The surface this binder covers lies on a DsrE family protein, where two helices end and run into loops, with a short stretch of strand alongside. It is rich in lysine, and among the charges sit leucine side chains and exposed backbone. The binder is a helical minibinder of 94 residues.

Here is the target: MSSKVVIIISTGEKEKALTGMMYAANALKNKWLDDVKVVFFGPSEKLISQDQELQELSSKILKYQTPVACKFISDNEEISNDLEKLGYRIDYVGALISDFIKEGYIPIVF

And here is the starting design: NINDKELAALLKAAAKEEDGQKEIIRLSKEILETTDESDISIASAEEIVESIEKVISRILKLHPGDKKYQADLDELKRVYYTFKDIKEEAEAQQ

Backbone model:
């Protein structure tokens, strides 16, 4: 069994988002797991579009894999272009997260 | 082995090609595997980042949402942010 996680950052609280993103960045950098996916799904999308510290942390994740942000929410908040400029993939994440789970990824929600 | 200046020139040329992203990915990975990151100059890293950014932007503009390009975009972003980090770390040493 391989060690695979999908980290879902949903929270609108900066400290919780920071914690989840730090774990993802460190797990990727140090190869703690066989795979780490990162999905932004919820209030976190507006938070990362505005917060410079979180944006800097996301560039450390982007060295290893492209995070996905939910298209429905990012379009409704009118931040899809901003998130794409930050390097995020914009897509519908319901099916995406479900496919990760079917492939054996363990979801961890922040 | 190619050095950082040769890579920058090759990536600039490849970035002008319609399907140059695969060559950019290949050359970027080769230098990152064979060269100490501290040996990559700020000027070369900046030029490399600019070349990769142009290709990412072109793919997103011309092929928005096209899943055919998703694997290439993911690889381009990895090398883009790796060289961006190299540039920023080198700048912090000055």
């Amino acid at each position: 069994m391989s060690s695979k996680v999908v980290i879902i950052i949903s929270t609108g609280e900066k400290e919780k988002a920071l914690t989840g993103m730090m774990y993802a960045a460190n797990a990727l950098k140090n190869k703690w797991l066989d795979d780490v996916k990162v999905v932004f799904f919820g209030p976190s999308e507006k938070l990362i579009s505005q917060d410079q510290e979180l944006q800097e942390l996301s560039s450390k994740i982007l060295k290893y894999q492209t995070p996905v942000a939910c298209k429905f929410i990012s379009d409704n908040e009118e931040i899809s272009n901003d998130l794409e400029k930050l390097g995020y993939r914009i897509d519908y994440v319901g099916a995406l997260i479900s496919d990760f789970i079917k492939e054996g990824y363990i979801p961890i929600v922040f | 082995n190619i050095n950082d200046k040769e890579l920058a020139a090759l990536l600039k040329a490849a970035a002008k090609e319609e399907d140059g992203q695969k060559e950019i990915i290949r050359l970027s990975k080769e230098i990152l595997e064979t060269t100490d990151e501290s040996d990559i100059s700020i000027a070369s890293a900046e030029e490399i980042v600019e070349s990769i950014e142009k290709v990412i932007s072109r793919i997103l503009k011309l092929h928005p949402g096209d899943k055919k390009y998703q694997a290439d975009l993911d690889e381009l972003k990895r090398v883009y942010y790796t060289f961006k980090d190299i540039k920023e770390e080198a700048e912090a040493q000055q």

The binder lays its fourth helix across this surface, making contact through Gln70, Asp74, Lys77, Arg78, Tyr81 and Asp85. Each round tests a mutation against the best design so far, which we will call the baseline. Every structure and effect here comes from a model that predicts and rates the interface, and none is measured.

## Round 1: Asp85→Ala

We begin with binder Asp85, which forms salt bridges with target Lys60 and Lys63. With alanine in its place, the modelled interface deteriorates. The variant cannot be placed on the target with confidence, probably because a methyl group offers those lysines no countercharge.

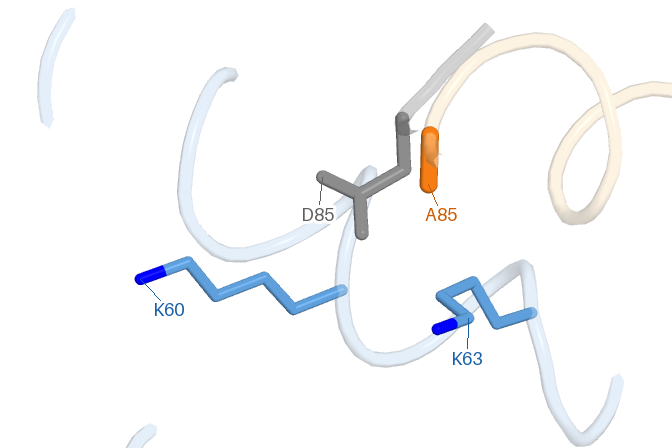
Asp85→Ala beside target Lys60 and Lys63, with the old side chain gray, the new one orange and target residues blue. These views use one predicted model apiece and draw its polar contacts as dashes; the discussion ignores those that don't recur across predictions.

## Round 2: Arg78→Asp

Binder Arg78 lies against target Lys63 and Tyr64 and hydrogen bonds to the Tyr64 backbone. Changing it to aspartate is a predicted loss, and no reliable pose emerges. An acid might seem suited to a lysine-rich surface, but aspartate presumably lacks the reach and the hydrogen bond donors this spot calls for.

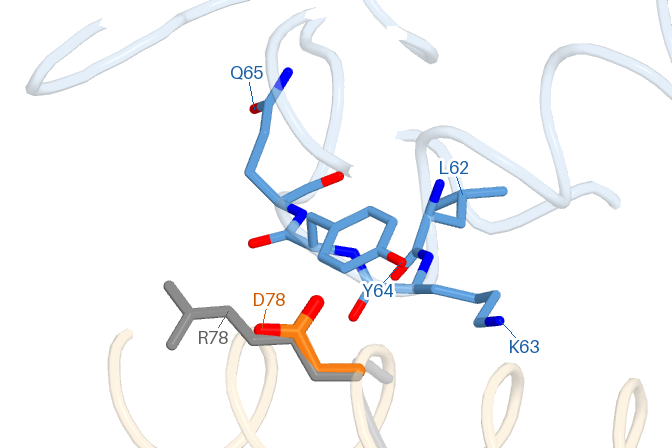
Arg78→Asp, overlaid on the earlier pose, with target Leu62, Lys63, Tyr64 and Gln65.

## Round 3: Tyr81→Met

The ring of binder Tyr81 rests on target Ser59, Leu62 and Lys63, and the residue hydrogen bonds to the backbone of Leu86. The methionine variant is predicted to bind more weakly, and its placement is uncertain. A flexible hydrophobic chain apparently cannot stand in for a flat ring tipped with a hydroxyl.

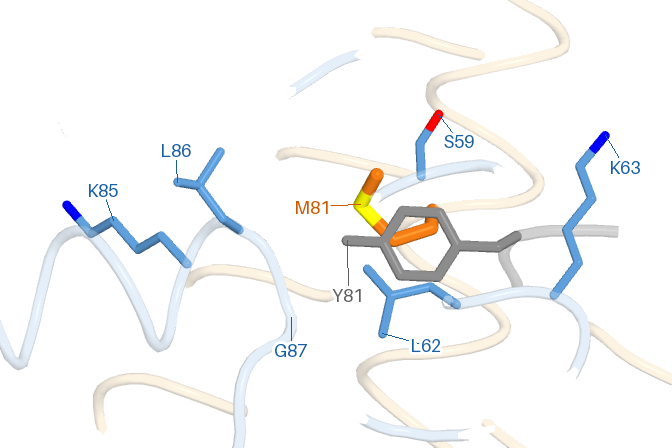
Tyr81→Met among target residues including Ser59, Leu62, Lys63 and Leu86.

## Round 4: Asp74→Gly

Now take binder Asp74, which hydrogen bonds to Thr66 in a target loop. Glycine here is predicted to be deleterious. The model settles on no clear arrangement, and either the missing side chain or glycine's tendency to loosen a helix could be responsible.

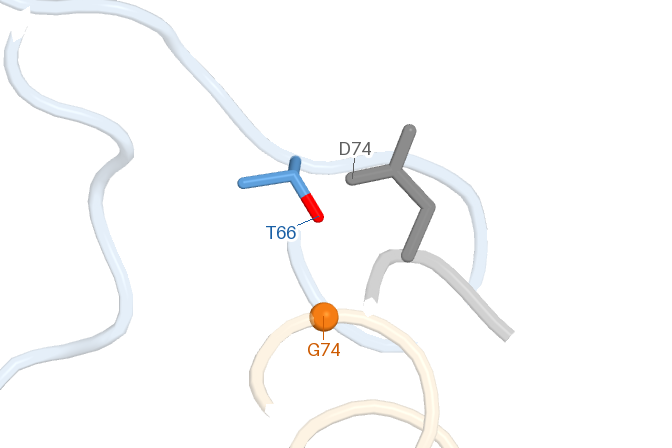
Asp74→Gly next to target Thr66.

## Round 5: Tyr81→Ala

We return to binder Tyr81, with its contacts to target Ser59, Leu62, Lys63 and Leu86, and try alanine. This variant is expected to be a weaker binder, and it too lacks a dependable pose. Together with methionine, it suggests that the ring, the hydroxyl or both matter here.

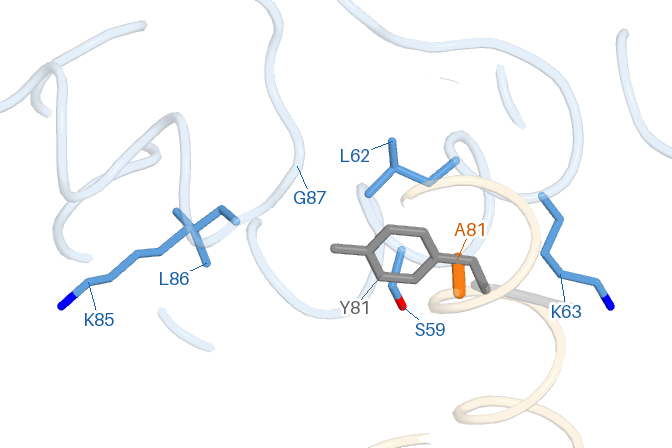
Tyr81→Ala facing target Ser59, Leu62, Lys63 and Leu86.

## Round 6: Glu88→Leu

Farther along the fourth helix, binder Glu88 has no consistent contact with the target. Replacing it with leucine is predicted to be neutral. Leucine finds no lasting partner either, which may be why such different chemistry matters so little. We keep the glutamate.

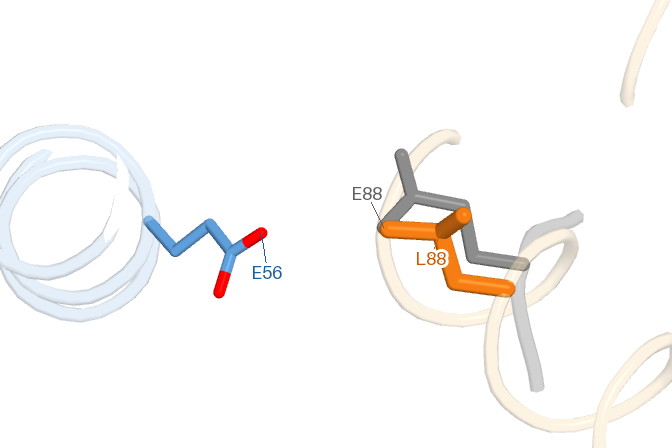
Glu88→Leu with target Glu56.

## Round 7: Ser57→Asp

Ser57, on the binder's third helix, also has no regular partner on the target. With aspartate, the modelled interface is essentially unchanged. The added charge makes no stable contact and seems too distant to benefit from the target's lysines, so the starting design remains our baseline.

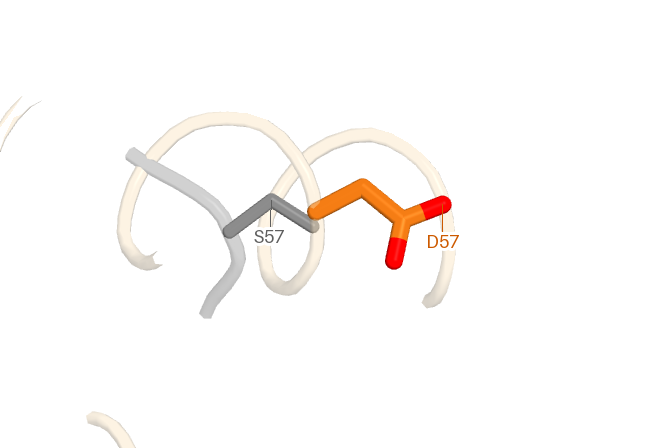
Ser57→Asp, with no target residue near enough to be drawn.

## Round 8: Asp74→Asn

Binder Asp74, the partner of target Thr66, now becomes asparagine, similar in size but uncharged. The result is a predicted loss, with no trustworthy placement on the target. Since asparagine can also hydrogen bond, we might infer that the negative charge itself contributes.

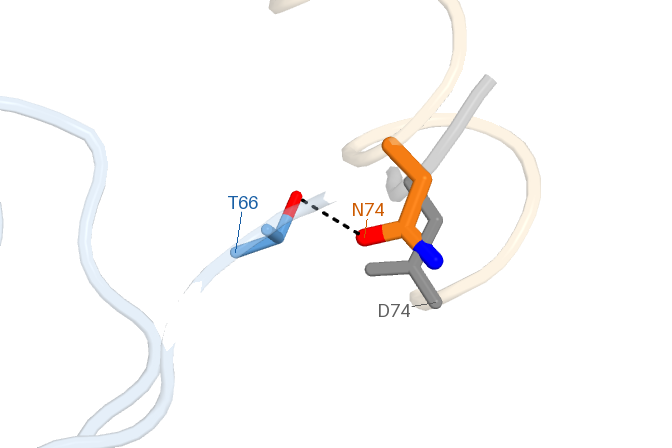
Asp74→Asn beside target Thr66.

## Round 9: Asp74→Glu

Next, that same aspartate, hydrogen bonded to target Thr66, becomes glutamate, which is one carbon longer. The modelled interface improves. In place of the Thr66 bond, Glu74 makes a salt bridge with Arg89 on the target's strand, plausibly because the charge now reaches farther. Glu74 joins the baseline.

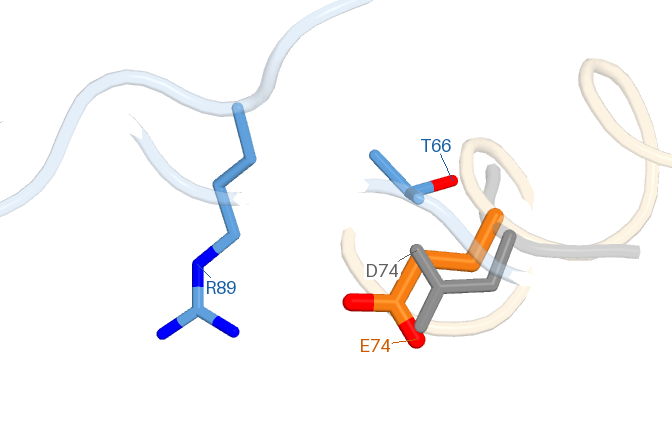
Asp74→Glu with target Thr66 and Arg89.

## Round 10: Thr82→Asp

Binder Thr82, on the fourth helix, only grazes target Lys63. Mutating it to aspartate brings a large predicted loss, and the model cannot position the binder reliably. So faint a contact does not explain this, but notice that an acid near a lysine is no guarantee of a gain.

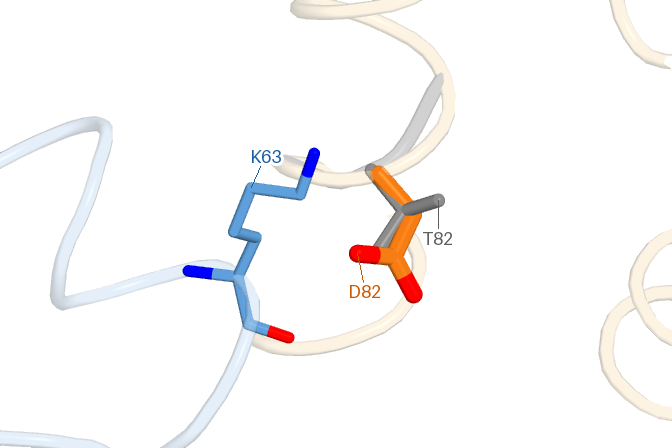
Thr82→Asp, superimposed on the earlier pose, near target Lys63.

## Round 11: Asp85→Gly

Here glycine replaces binder Asp85, the salt bridge partner of target Lys60 and Lys63. The variant is predicted to bind more weakly. As with alanine, no convincing pose is found, and the simplest reading of both results is that the lysines favor an acid opposite them.

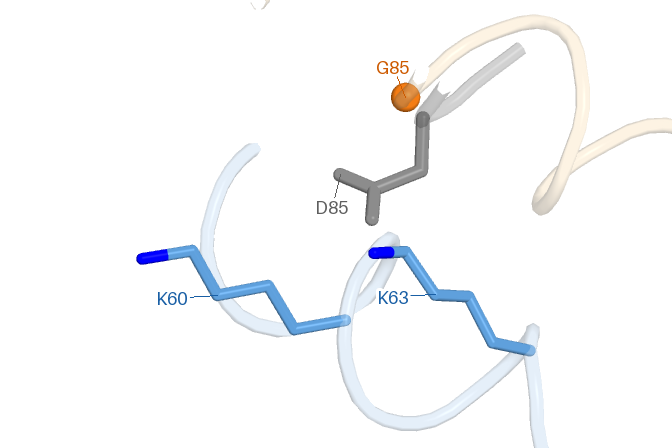
Asp85→Gly opposite target Lys60 and Lys63.

## Round 12: Leu60→Tyr

On the binder's third helix, Leu60 just brushes target Glu84. Tyrosine at this position is predicted to be deleterious, and it leaves the arrangement of the complex in doubt. Perhaps a rigid, bulky ring fits poorly at this edge, though the contacts tell us little.

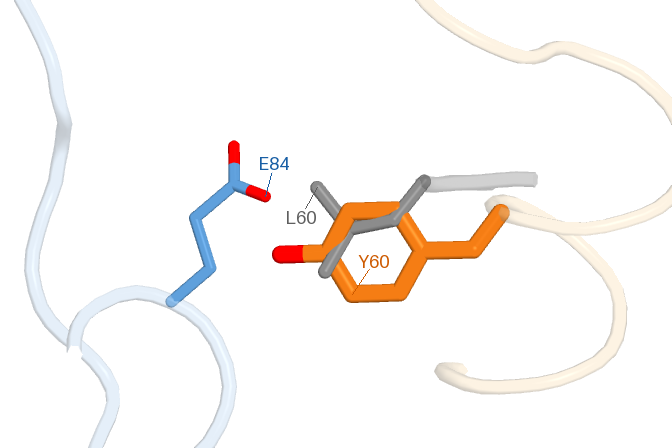
Leu60→Tyr close to target Glu84.

## Round 13: Lys77→Phe

Binder Lys77, on the fourth helix, lies over target Gly87 and hydrogen bonds to its backbone. With phenylalanine, the modelled interface improves greatly, and Phe77 enters the baseline.

The ring settles against target Lys85, Leu86 and Gly87. Glycine has no side chain, so it likely leaves room for a flat ring against the backbone, and removing a positive charge from this basic neighborhood may also help. Other contacts shift too. Binder Leu60 now meets target Lys85, and binder Glu74 trades its Arg89 salt bridge for packing against Thr66. Binder Tyr81 loses touch with target Lys63, while binder Glu88 comes near the like charge of target Glu56.

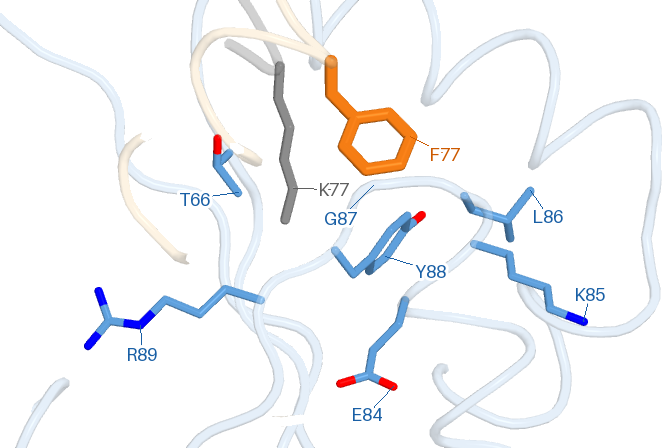
Lys77→Phe with target Thr66 and the stretch from Glu84 to Arg89.

## Round 14: Phe77→Ala

Binder Phe77, spread over target Lys85, Leu86 and Gly87, is now changed to alanine. This is expected to be a weaker binder than the baseline. Alanine makes only glancing contact with target Leu62 and Gly87, which supports the idea that the ring contributes by covering surface.

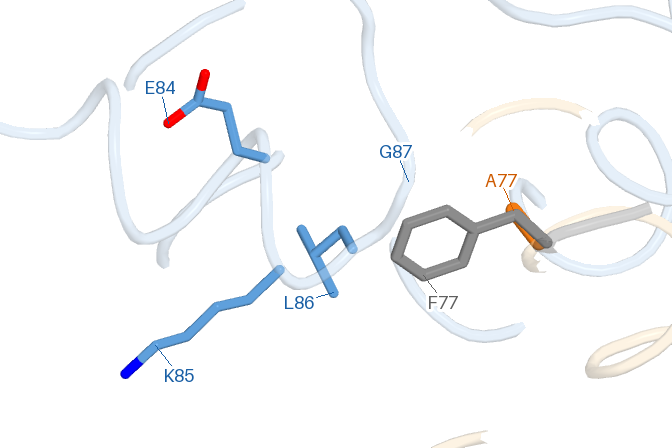
Phe77→Ala beside target Glu84, Lys85, Leu86 and Gly87.

## Round 15: Leu60→Gln

In the current baseline, binder Leu60 leans on target Glu84 and Lys85. Glutamine gives a predicted gain, and we carry it forward. Gln60 hydrogen bonds to the backbone of target Glu84, and binder Tyr81 regains its contact with target Lys63. A flexible polar side chain probably suits the end of this target helix, where backbone carbonyls are available.

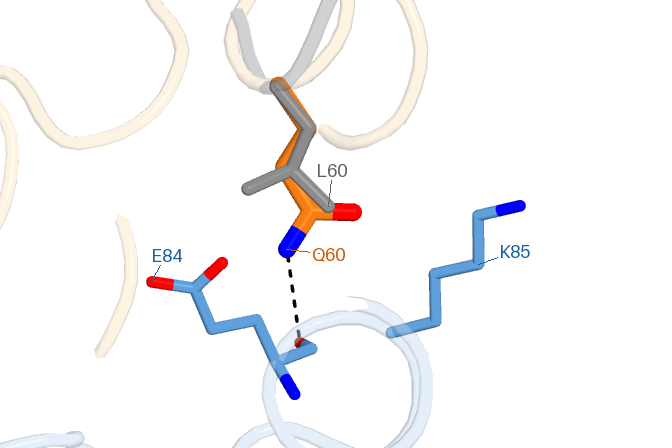
Leu60→Gln next to target Glu84 and Lys85.

## Round 16: Phe77→Lys

With Gln60 in place, we turn binder Phe77, which covers target Lys85, Leu86 and Gly87, back into lysine. The modelled interface deteriorates sharply. Lysine recovers its packing and backbone hydrogen bond at Gly87, but binder Gln60 loses its bond to target Glu84, and binder Glu74 leaves target Thr66. The ring therefore seems to help seat its neighbors as well.

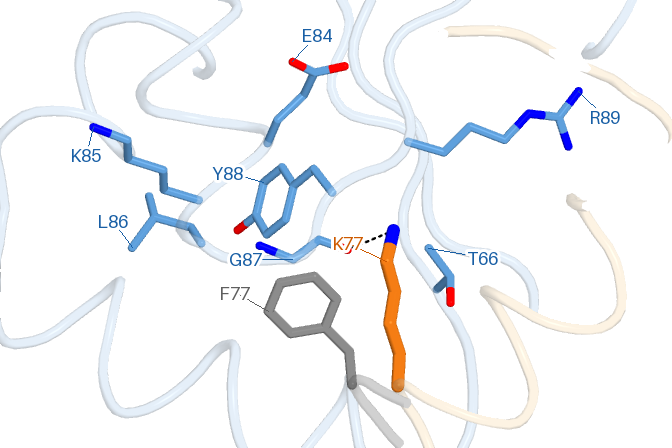
Phe77→Lys with target Thr66 and residues Glu84 through Arg89.

## Round 17: Glu74→Leu

Binder Glu74 rests against target Thr66 in the baseline. With leucine, the design is predicted to bind far more weakly, and no well-defined pose appears. Packing alone does not account for that. Even without the Arg89 salt bridge, a negative charge may complement this basic surface, which would also fit the glycine and asparagine results.

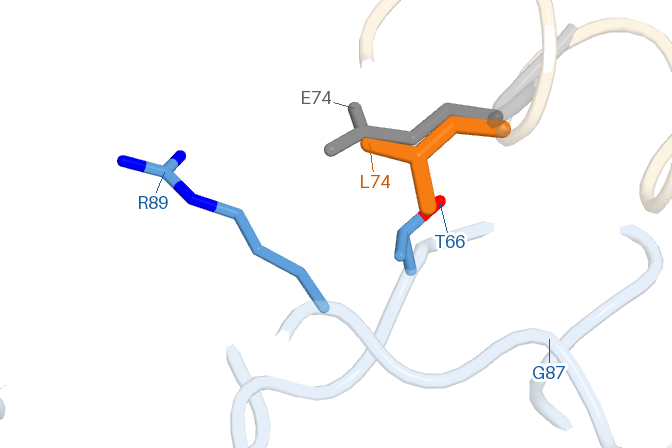
Glu74→Leu, placed on the earlier pose, with target Thr66, Gly87 and Arg89.

## Round 18: Gln60→Arg

Binder Gln60, bonded to the backbone of target Glu84, becomes arginine. The mutation is predicted to be neutral. Arginine hydrogen bonds to target Asn81 and lies along Glu84 and Lys85, apparently an even exchange between long polar side chains. Glutamine stays in the baseline.

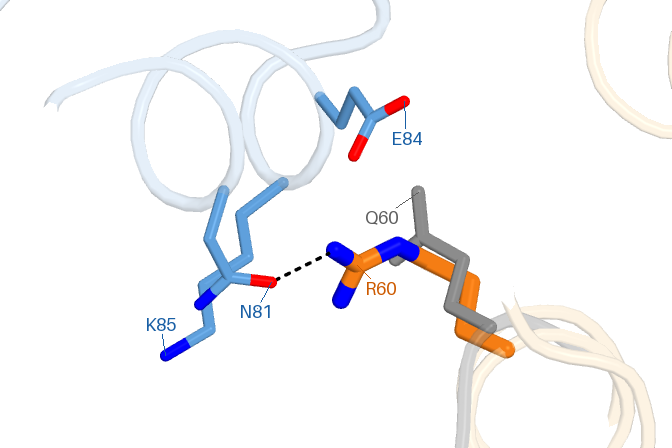
Gln60→Arg alongside target Asn81, Glu84 and Lys85.

## Round 19: Phe77→Glu

Now glutamate replaces binder Phe77 where it meets target Lys85, Leu86 and Gly87. This is predicted to be strongly deleterious, and the binder's position becomes unclear. Despite the basic residues nearby, a carboxylate is probably a poor match for a patch of backbone carbonyls and nonpolar atoms.

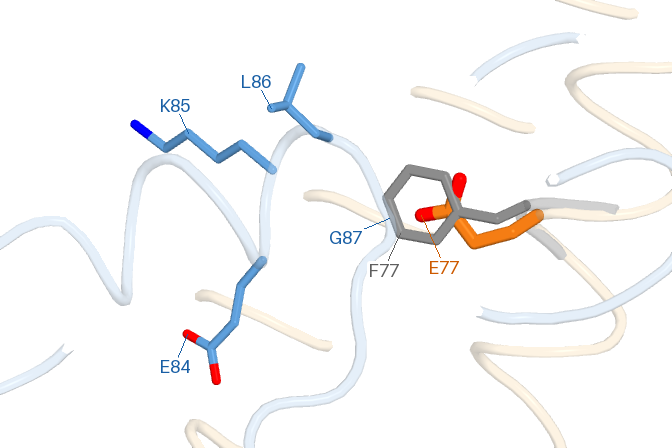
Phe77→Glu facing target Glu84, Lys85, Leu86 and Gly87.

## What the predictions favor

The best design carries Leu60→Gln, Asp74→Glu and Lys77→Phe. Its interface is modelled with confidence, and it is predicted to bind far more tightly than the starting design.

Here is its sequence: NINDKELAALLKAAAKEEDGQKEIIRLSKEILETTDESDISIASAEEIVESIEKVISRIQKLHPGDKKYQADLEELFRVYYTFKDIKEEAEAQQ

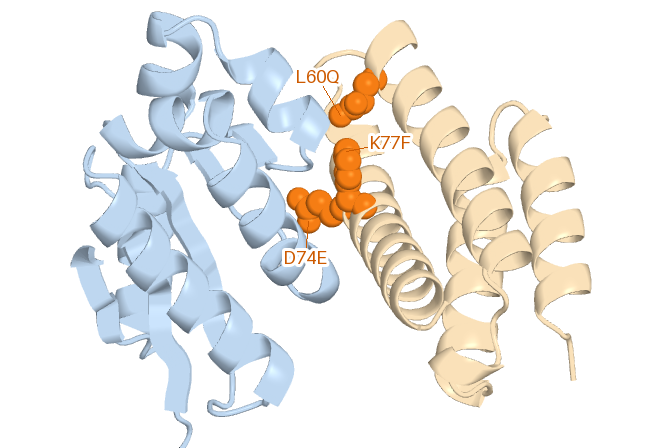
The whole final complex, with the target pale blue, the binder pale orange and the side chains that differ from the start as orange spheres.

So what does this target want? The predictions favor a helix with an aromatic center: binder Phe77 over target Lys85, Leu86 and Gly87, and binder Tyr81 against target Ser59, Leu62 and Lys63, with a hydrogen bond to the Leu86 backbone. They favor an acid on either side, with binder Asp85 pairing with target Lys60 and Lys63, and binder Glu74 beside target Thr66.

Long polar side chains complete the modelled interface. Binder Arg78 lies along target Lys63 and Tyr64 and now hydrogen bonds to Thr66, while glutamine or arginine at binder position 60 reaches the helix end around target Glu84. Binder Gln70 touches target Arg89, although its importance is untested.

The predictions argue against removing either acid, replacing either ring with the small, flexible or charged residues tried here, or putting aspartate at binder position 78 or 82 or tyrosine at 60. On this lysine-rich surface, they reward negative charge only in particular places, and over target Gly87 they prefer an aromatic ring.